Scientist: The target is type III secretion specific chlamydia chaperone 1, from Parachlamydia.

Target sequence: MQLEEILREYGRRKGIGKLELDDEGICRLMINKTSTISFEKSLFDNGFFIYTSVGILPVDKEKELSLSALIGNLFGKETGQAHLGYEPNSRSLVLFTFISYEGLTYSKFNSDFEEFIYYMLYWISKFEELKSESGESTKKGLYHPIDEKNKNIFYA

Starting minibinder: SKEKITKILKRYQKGGHLKSPADLDKPSNQKFLFNLFVFLNGGDPSVTEEDLDKFLKEFVKAQ

A model of the two together, with the target as the first chain:
């Protein structure tokens, strides 16, 4: 199954309408009204990415929190089939995974997506705890950029 | 489903995050479990921390 068909089927099963890719090949889905997950067609590989920000690093804890992310990445110990990366412009820890179209069924997608949600929520919580141990404010632990593209956010 | 949530709790327990019933009161564990509980209940805004607490008490008794 291709990404468009998967998103249509997901929207149908969850009763949230037709999920569509924008002009850049991206669909954004809001989970629990707090977490935005992006689905993006790969330009080079036969598949798509699922990704989300799990937190923004405070300047004074960048090294410590980055090390925790590296430890959690090791052999998927705390990420499963996903990975953590650092986006330096936003100072964001990003959880992401690649889903191959090869042999992809909706059932396989749904299993992989639920696992992604597990590790997304896991790292959101862990990141907030690690920030709090330094006494730094954790007012909003999630980055939710709002611009014209965010008008295409679907809510689950 | 309660079965799906139970399976996920066992995965979290195997990760060493729930070594005793007292670990369920840890704020990071409560935050993670509540957000997951809301998601697995379809994002329903009427789901409360009390609903989670009732489920967790049953999970502990079943151990």
């Amino acid at each position: 199954m291709q990404l468009e068909e998967i998103l249509r089927e997901y929207g149908r099963r969850k009763g949230i309408g037709k999920l569509e890719l924008d002009d850049e090949g991206i669909c954004r889905l809001m989970i629990n009204k707090t977490s935005t997950i992006s689905f993006e067609k790969s330009l080079f590989d036969n598949g798509f990415f699922i990704y989300t920000s799990v937190g923004i690093l405070p300047v004074d804890k960048e090294k410590e929190l980055s090390l925790s992310a590296l430890i959690g990445n090791l052999f998927g110990k705390e990420t499963g089939q996903a990975h953590l990366g650092y986006e330096p412009n936003s100072r964001s820890l990003v959880l992401f995974t690649f889903i191959s179209y090869e042999g992809l069924t909706y059932s396989k997608f749904n299993s992989d997506f639920e696992e992604f949600i597990y590790y997304m929520l896991y790292w959101i919580s862990k990141f907030e705890e690690l920030k709090s141990e330094s006494g730094e404010s954790t007012k909003k632990g999630l980055y939710h950029p709002i611009d014209e593209k965010n008008k295409n956010i679907f809510y689950a | 489903s309660k079965e799906k949530i139970t399976k996920i709790l066992k995965r979290y327990q195997k990760g060493g995050h729930l070594k005793s019933p007292a670990d369920l009161d840890k704020p990071s564990n409560q935050k993670f479990l509540f957000n997951l509980f809301v998601f697995l209940n379809g994002g329903d805004p009427s789901v409360t921390e009390e609903d989670l607490d009732k489920f967790l008490k049953e999970f502990v008794k079943a151990q």

Colleague: All structures and binding effects here are computed, not measured.

Scientist: Binder F32, in helix 3, rests against target Y118, L121 and Y122. What does F32I do to affinity?

Colleague: It is predicted to reduce it. The mutant has no reliable modelled placement, but a shorter, branched side chain probably covers that hydrophobic patch less well than a flat ring.

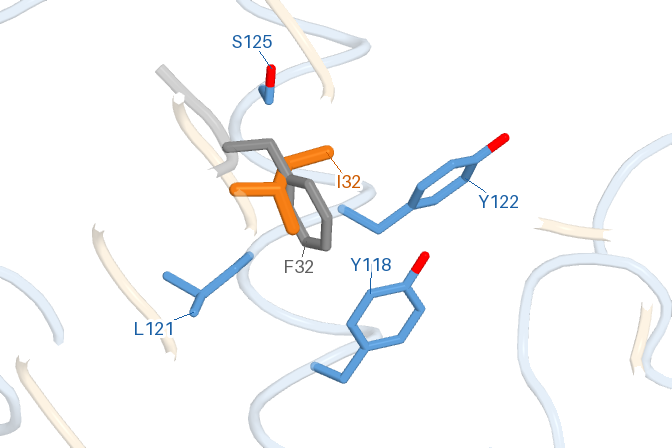
F32I, with the old side chain gray, the new one orange and target Y118, L121, Y122 and S125 blue. Dashes in these pictures mark polar contacts in a single prediction; the text counts only contacts that most of the models share.

Scientist: On the same helix, N35 touches target L121 and has a backbone hydrogen bond with target N32. Is N35L favourable or unfavourable for binding?

Colleague: Unfavourable, by prediction. Leucine's contacts are uncertain, though a site beside the target's N32 loop may prefer a polar side chain.

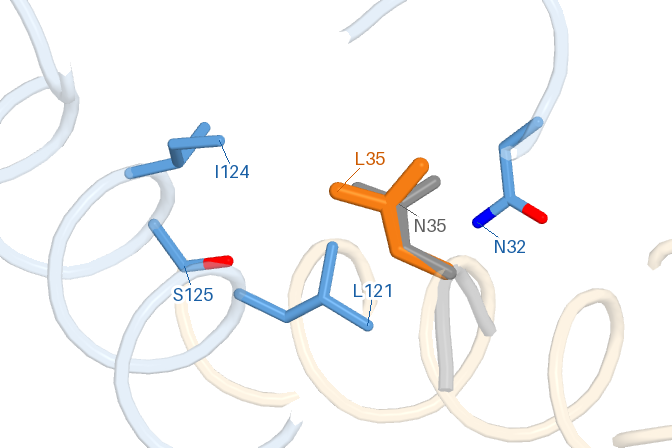
N35L with target N32, L121, I124 and S125.

Scientist: If F32W enlarges the binder ring lying on target Y118, L121 and Y122, should we expect improvement?

Colleague: No, expect a large decline. No dependable bound arrangement emerges. Tryptophan is aromatic too, so its bulk or shape is the likely problem.

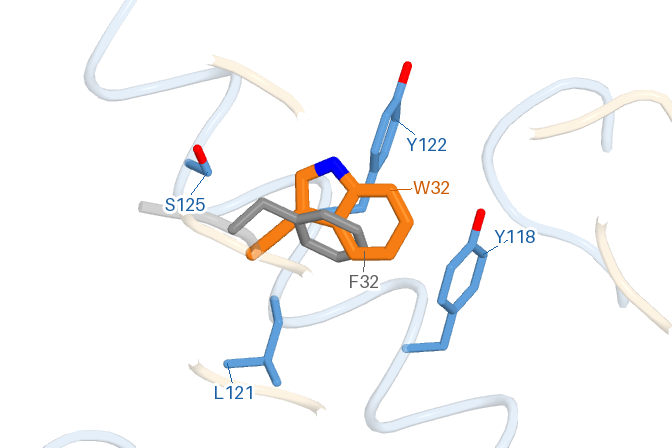
F32W with target Y118, L121, Y122 and S125.

Scientist: Binder K31, in helix 3, only grazes target I124, S125 and E128. Does K31R strengthen or weaken the complex?

Colleague: Neither, as modelled, so lysine stays. Arginine settles against target S125 and E128, but that closer contact brings no evident benefit.

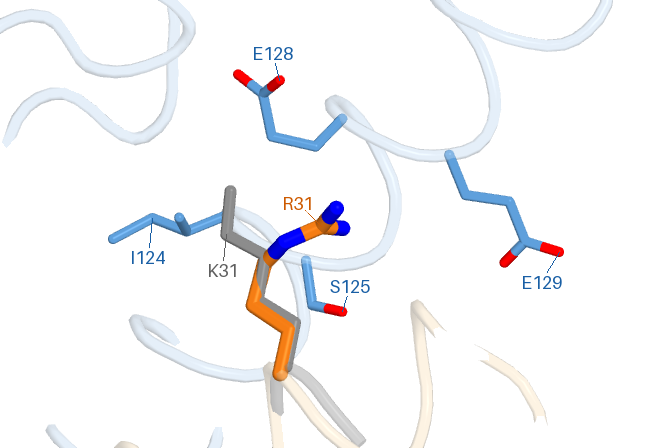
K31R with target I124, S125, E128 and E129.

Scientist: S28, also in helix 3, touches and hydrogen-bonds to target E129, and has a backbone hydrogen bond with target S125. How does S28D affect affinity?

Colleague: Predicted affinity falls. The mutant cannot be placed with confidence, but aspartate would put a negative charge beside target E129, which suggests repulsion.

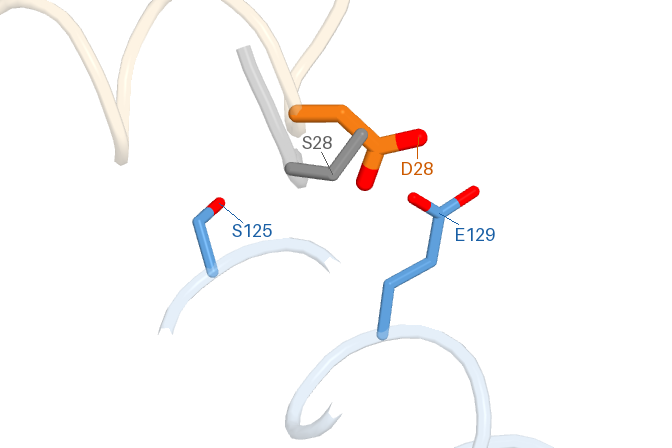
S28D with target S125 and E129.

Scientist: Further along that helix, F39 lies against target I31 and I117, with a backbone hydrogen bond to target N32. Is F39H favourable?

Colleague: It looks neutral in the prediction, and F39 stays. Histidine still touches both isoleucines and hydrogen-bonds to target E114 instead of N32, while binder K26 loses its salt bridge with target E129. Either ring seems able to fill this site.

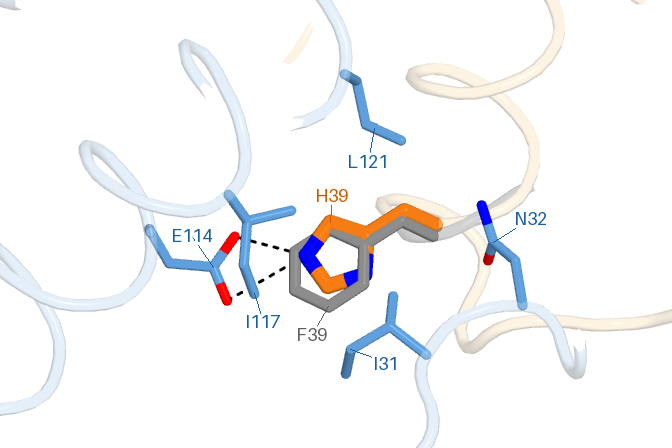
F39H with target I31, N32, E114, I117 and L121.

Scientist: Should we expect a better binder from F32D, which replaces the ring on target Y118, L121 and Y122 with an acid?

Colleague: No, a steep decline is expected, with no trustworthy structure for the complex. Burying a charge against that patch would probably cost aspartate its water with little in return.

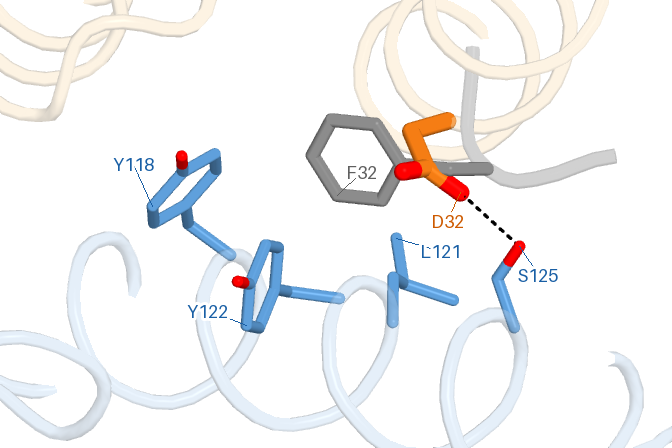
F32D with target Y118, L121, Y122 and S125.

Scientist: F32A leaves just a methyl group facing those same three target residues. Does it strengthen or weaken the complex?

Colleague: It weakens the computed complex and leaves its geometry uncertain. Alanine adds neither bulk nor charge, which suggests that losing the ring's packing is costly in itself.

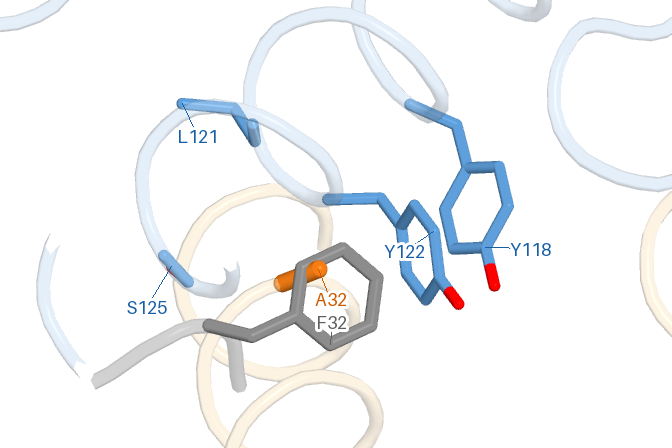
F32A with target Y118, L121, Y122 and S125.

Scientist: Back at binder S28, with its hydrogen bonds to target S125 and E129, what does S28M do to affinity?

Colleague: It raises predicted affinity greatly, and this mutant becomes the baseline. Methionine lies across target Y122, S125, K126 and E129. Binder R11 gains a salt bridge with target E115, and binder F32 a backbone hydrogen bond with target S125. The broader packing apparently outweighs losing serine's bonds, binder H17's hydrogen bond to target Y122 and binder K26's salt bridge with target E129.

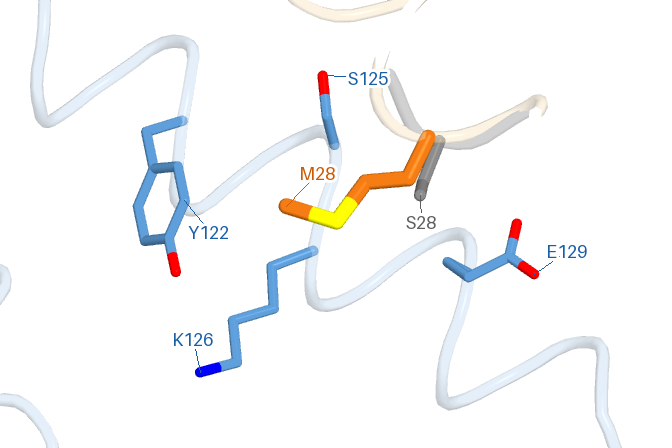
S28M with target Y122, S125, K126 and E129.

Scientist: Binder G15, in helix 1, makes no lasting contact with the target. Is adding G15E favourable or unfavourable?

Colleague: Favourable for predicted binding, so it joins M28 in the baseline. Glutamate leans on target Y118 and hydrogen-bonds to both Y118 and Y119, although binder K4 stops packing against target E114. Tyrosine hydroxyls are good partners for a carboxylate, which may explain the gain.

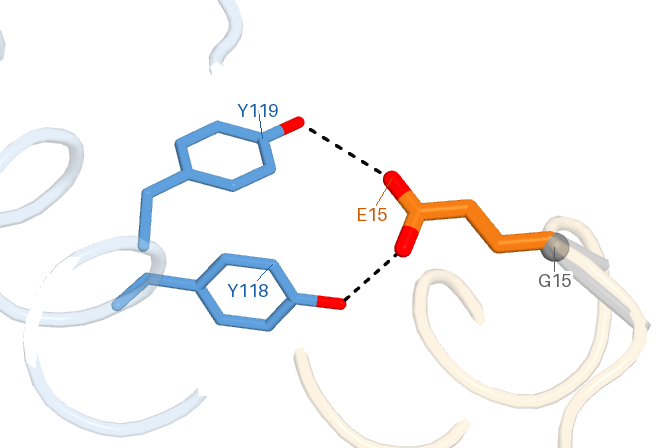
G15E with target Y118 and Y119, the old binder laid onto the new pose.

Scientist: Nearby in helix 1, Y12 sits against target Y122. Would Y12E improve the binder?

Colleague: No, expect it to be much worse. E12 touches and hydrogen-bonds to target Y118 instead, while binder R11 and E15 lose their contacts with that tyrosine. Binder L36 now reaches it, and binder K31 forms a salt bridge with target E128, but these seem poor compensation for leaving Y122 and disturbing the neighbours.

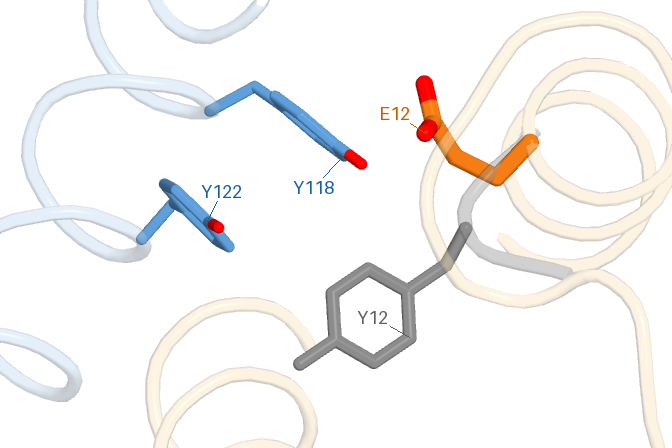
Y12E with target Y118 and Y122.

Scientist: V47 is in a binder loop, with no consistent target contact. Does V47I make the complex stronger or weaker?

Colleague: Neither is predicted, so valine stays. Isoleucine also remains off the interface, which probably explains the result. Binder K31 gains packing and a salt bridge with target E128, to no clear effect.

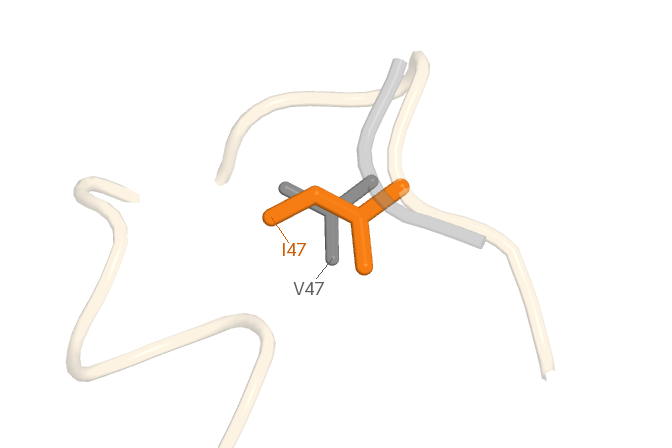
V47I, with no target residue close enough to be drawn.

Scientist: Another binder loop residue, H17, touches target Y122. What happens to affinity with H17W?

Colleague: Computed affinity drops sharply. There is no reliable bound structure to show why, though the larger ring may not fit beside that tyrosine.

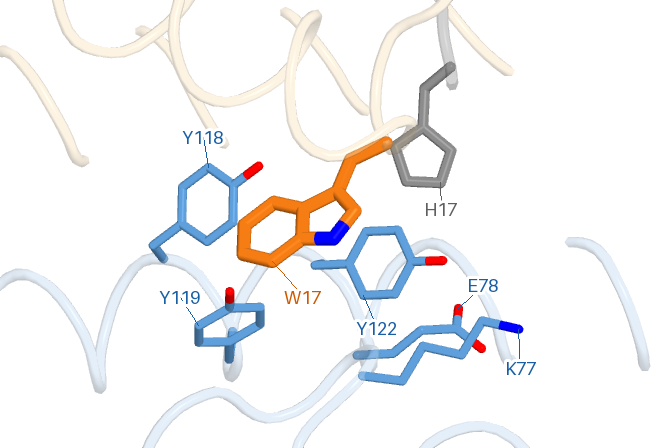
H17W laid onto the earlier design's pose, with target K77, E78, Y118, Y119 and Y122.

Scientist: The baseline's E15 rests on target Y118 and hydrogen-bonds to it and to Y119. Is shortening it with E15D favourable?

Colleague: It is predicted to be unfavourable. Aspartate only brushes target Y118 and makes neither bond. Since the charge is unchanged, reach appears to be what matters.

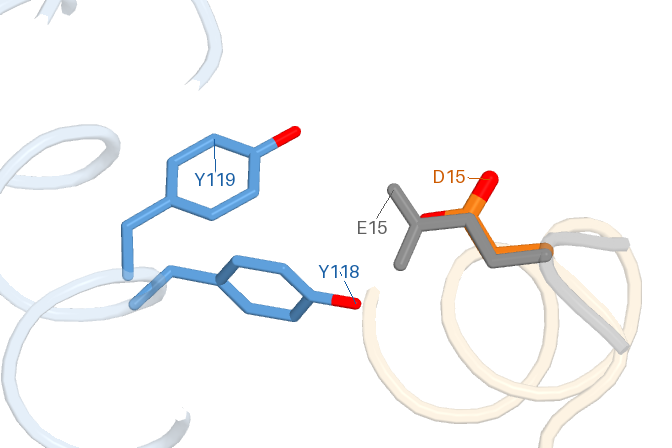
E15D with target Y118 and Y119.

Scientist: Binder R11, in helix 1, lies along target Y118. Should we expect R11Q to help?

Colleague: No, expect no meaningful change, and R11 stays. Glutamine keeps that contact, and binder K4 regains its packing against target E114. The positive charge at position 11 seems dispensable.

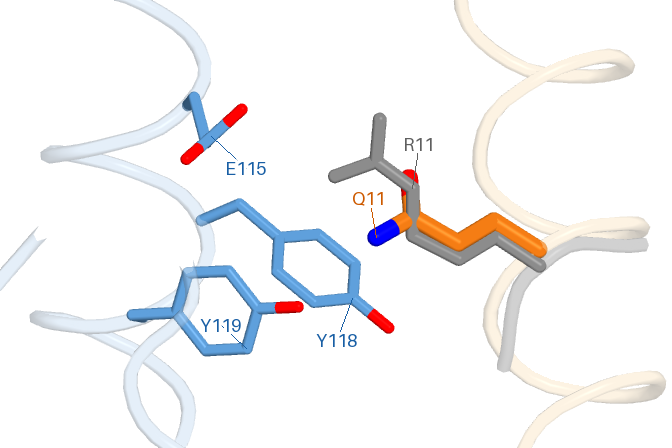
R11Q with target E115, Y118 and Y119.

Scientist: One helical turn earlier, binder I8 also touches target Y118. Does I8F strengthen or weaken the complex?

Colleague: It greatly strengthens the modelled complex and enters the baseline. Phenylalanine spans target E114, E115 and Y118. Binder K4 packs against target E114 again, and binder Y12 gains packing and a backbone hydrogen bond with target Y118. The broader ring probably seats helix 1 more snugly.

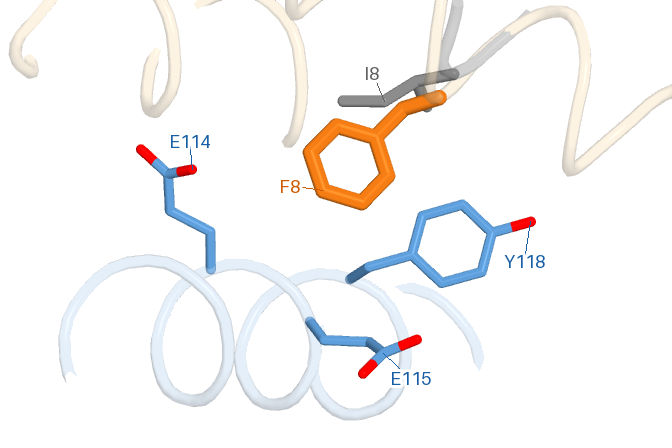
I8F with target E114, E115 and Y118.

Scientist: In this baseline, F32 contacts target Y118, L121 and Y122, with a backbone hydrogen bond to target S125. Is F32T favourable or unfavourable?

Colleague: Strongly unfavourable in the prediction, with no dependable placement. Threonine is small and polar, so it presumably leaves the patch poorly covered.

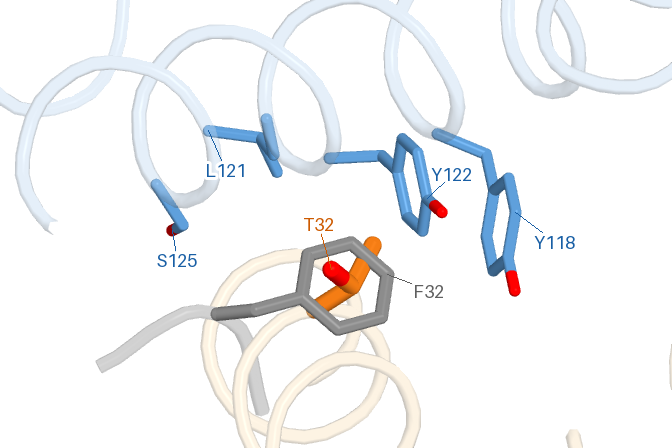
F32T with target Y118, L121, Y122 and S125.

Scientist: Binder F39 now rests against target I31, E114 and I117. If we introduce F39S, should binding improve?

Colleague: No, expect a large loss. Serine has a backbone hydrogen bond with target N32 but none of that packing. Given that histidine is tolerated in the starting design, the likely cause is the missing ring more than the added polarity.

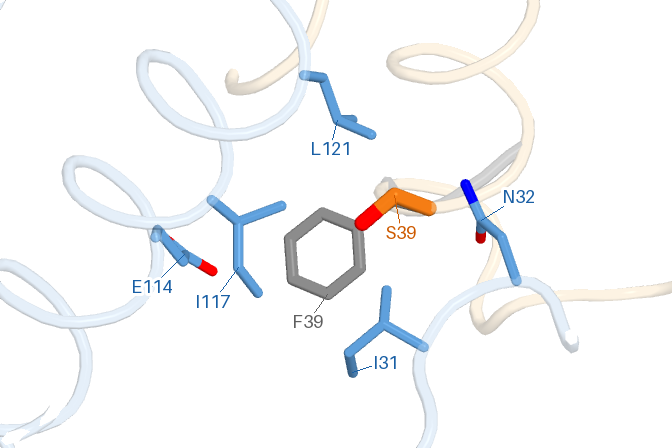
F39S with target I31, N32, E114, I117 and L121.

Scientist: Which design comes out best overall?

Colleague: The one carrying I8F, G15E and S28M, which is predicted to bind far better than the start and has a confidently modelled interface.

Final sequence: SKEKITKFLKRYQKEGHLKSPADLDKPMNQKFLFNLFVFLNGGDPSVTEEDLDKFLKEFVKAQ

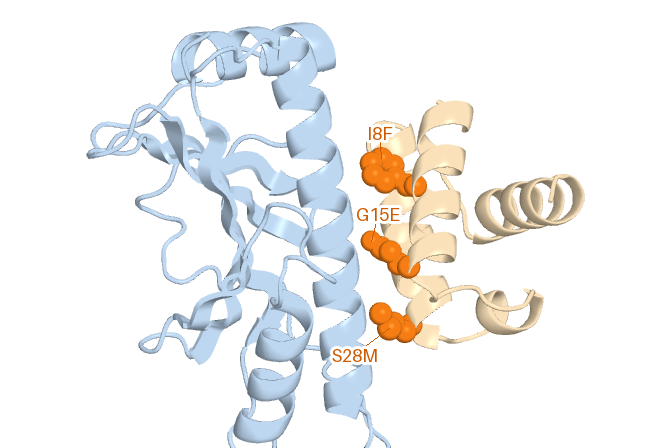
The whole final complex, with the target pale blue, the binder pale orange and the side chains that differ from the start as orange spheres.

Scientist: So what does this target want from a binder?

Colleague: The predictions favour broad packing along the target's helical face from E114 to E129, centred on Y118, L121 and Y122. On binder helix 3, that means phenylalanine at 32, where every replacement tried fares worse, a long nonpolar side chain such as methionine at 28, and a ring at 39 against target I31 and I117. Asparagine is preferred to leucine at 35.

On binder helix 1, they favour phenylalanine at 8, tyrosine at 12 and glutamate at 15, long enough to hydrogen-bond to target Y118 and Y119, with histidine at 17 in the following loop. Binder positions 11, 31 and 47 tolerate the modest edits tried.

They argue against acids at binder positions 12, 28 and 32, tryptophan at 17 or 32, and cutting back to short side chains at 15, 32 or 39.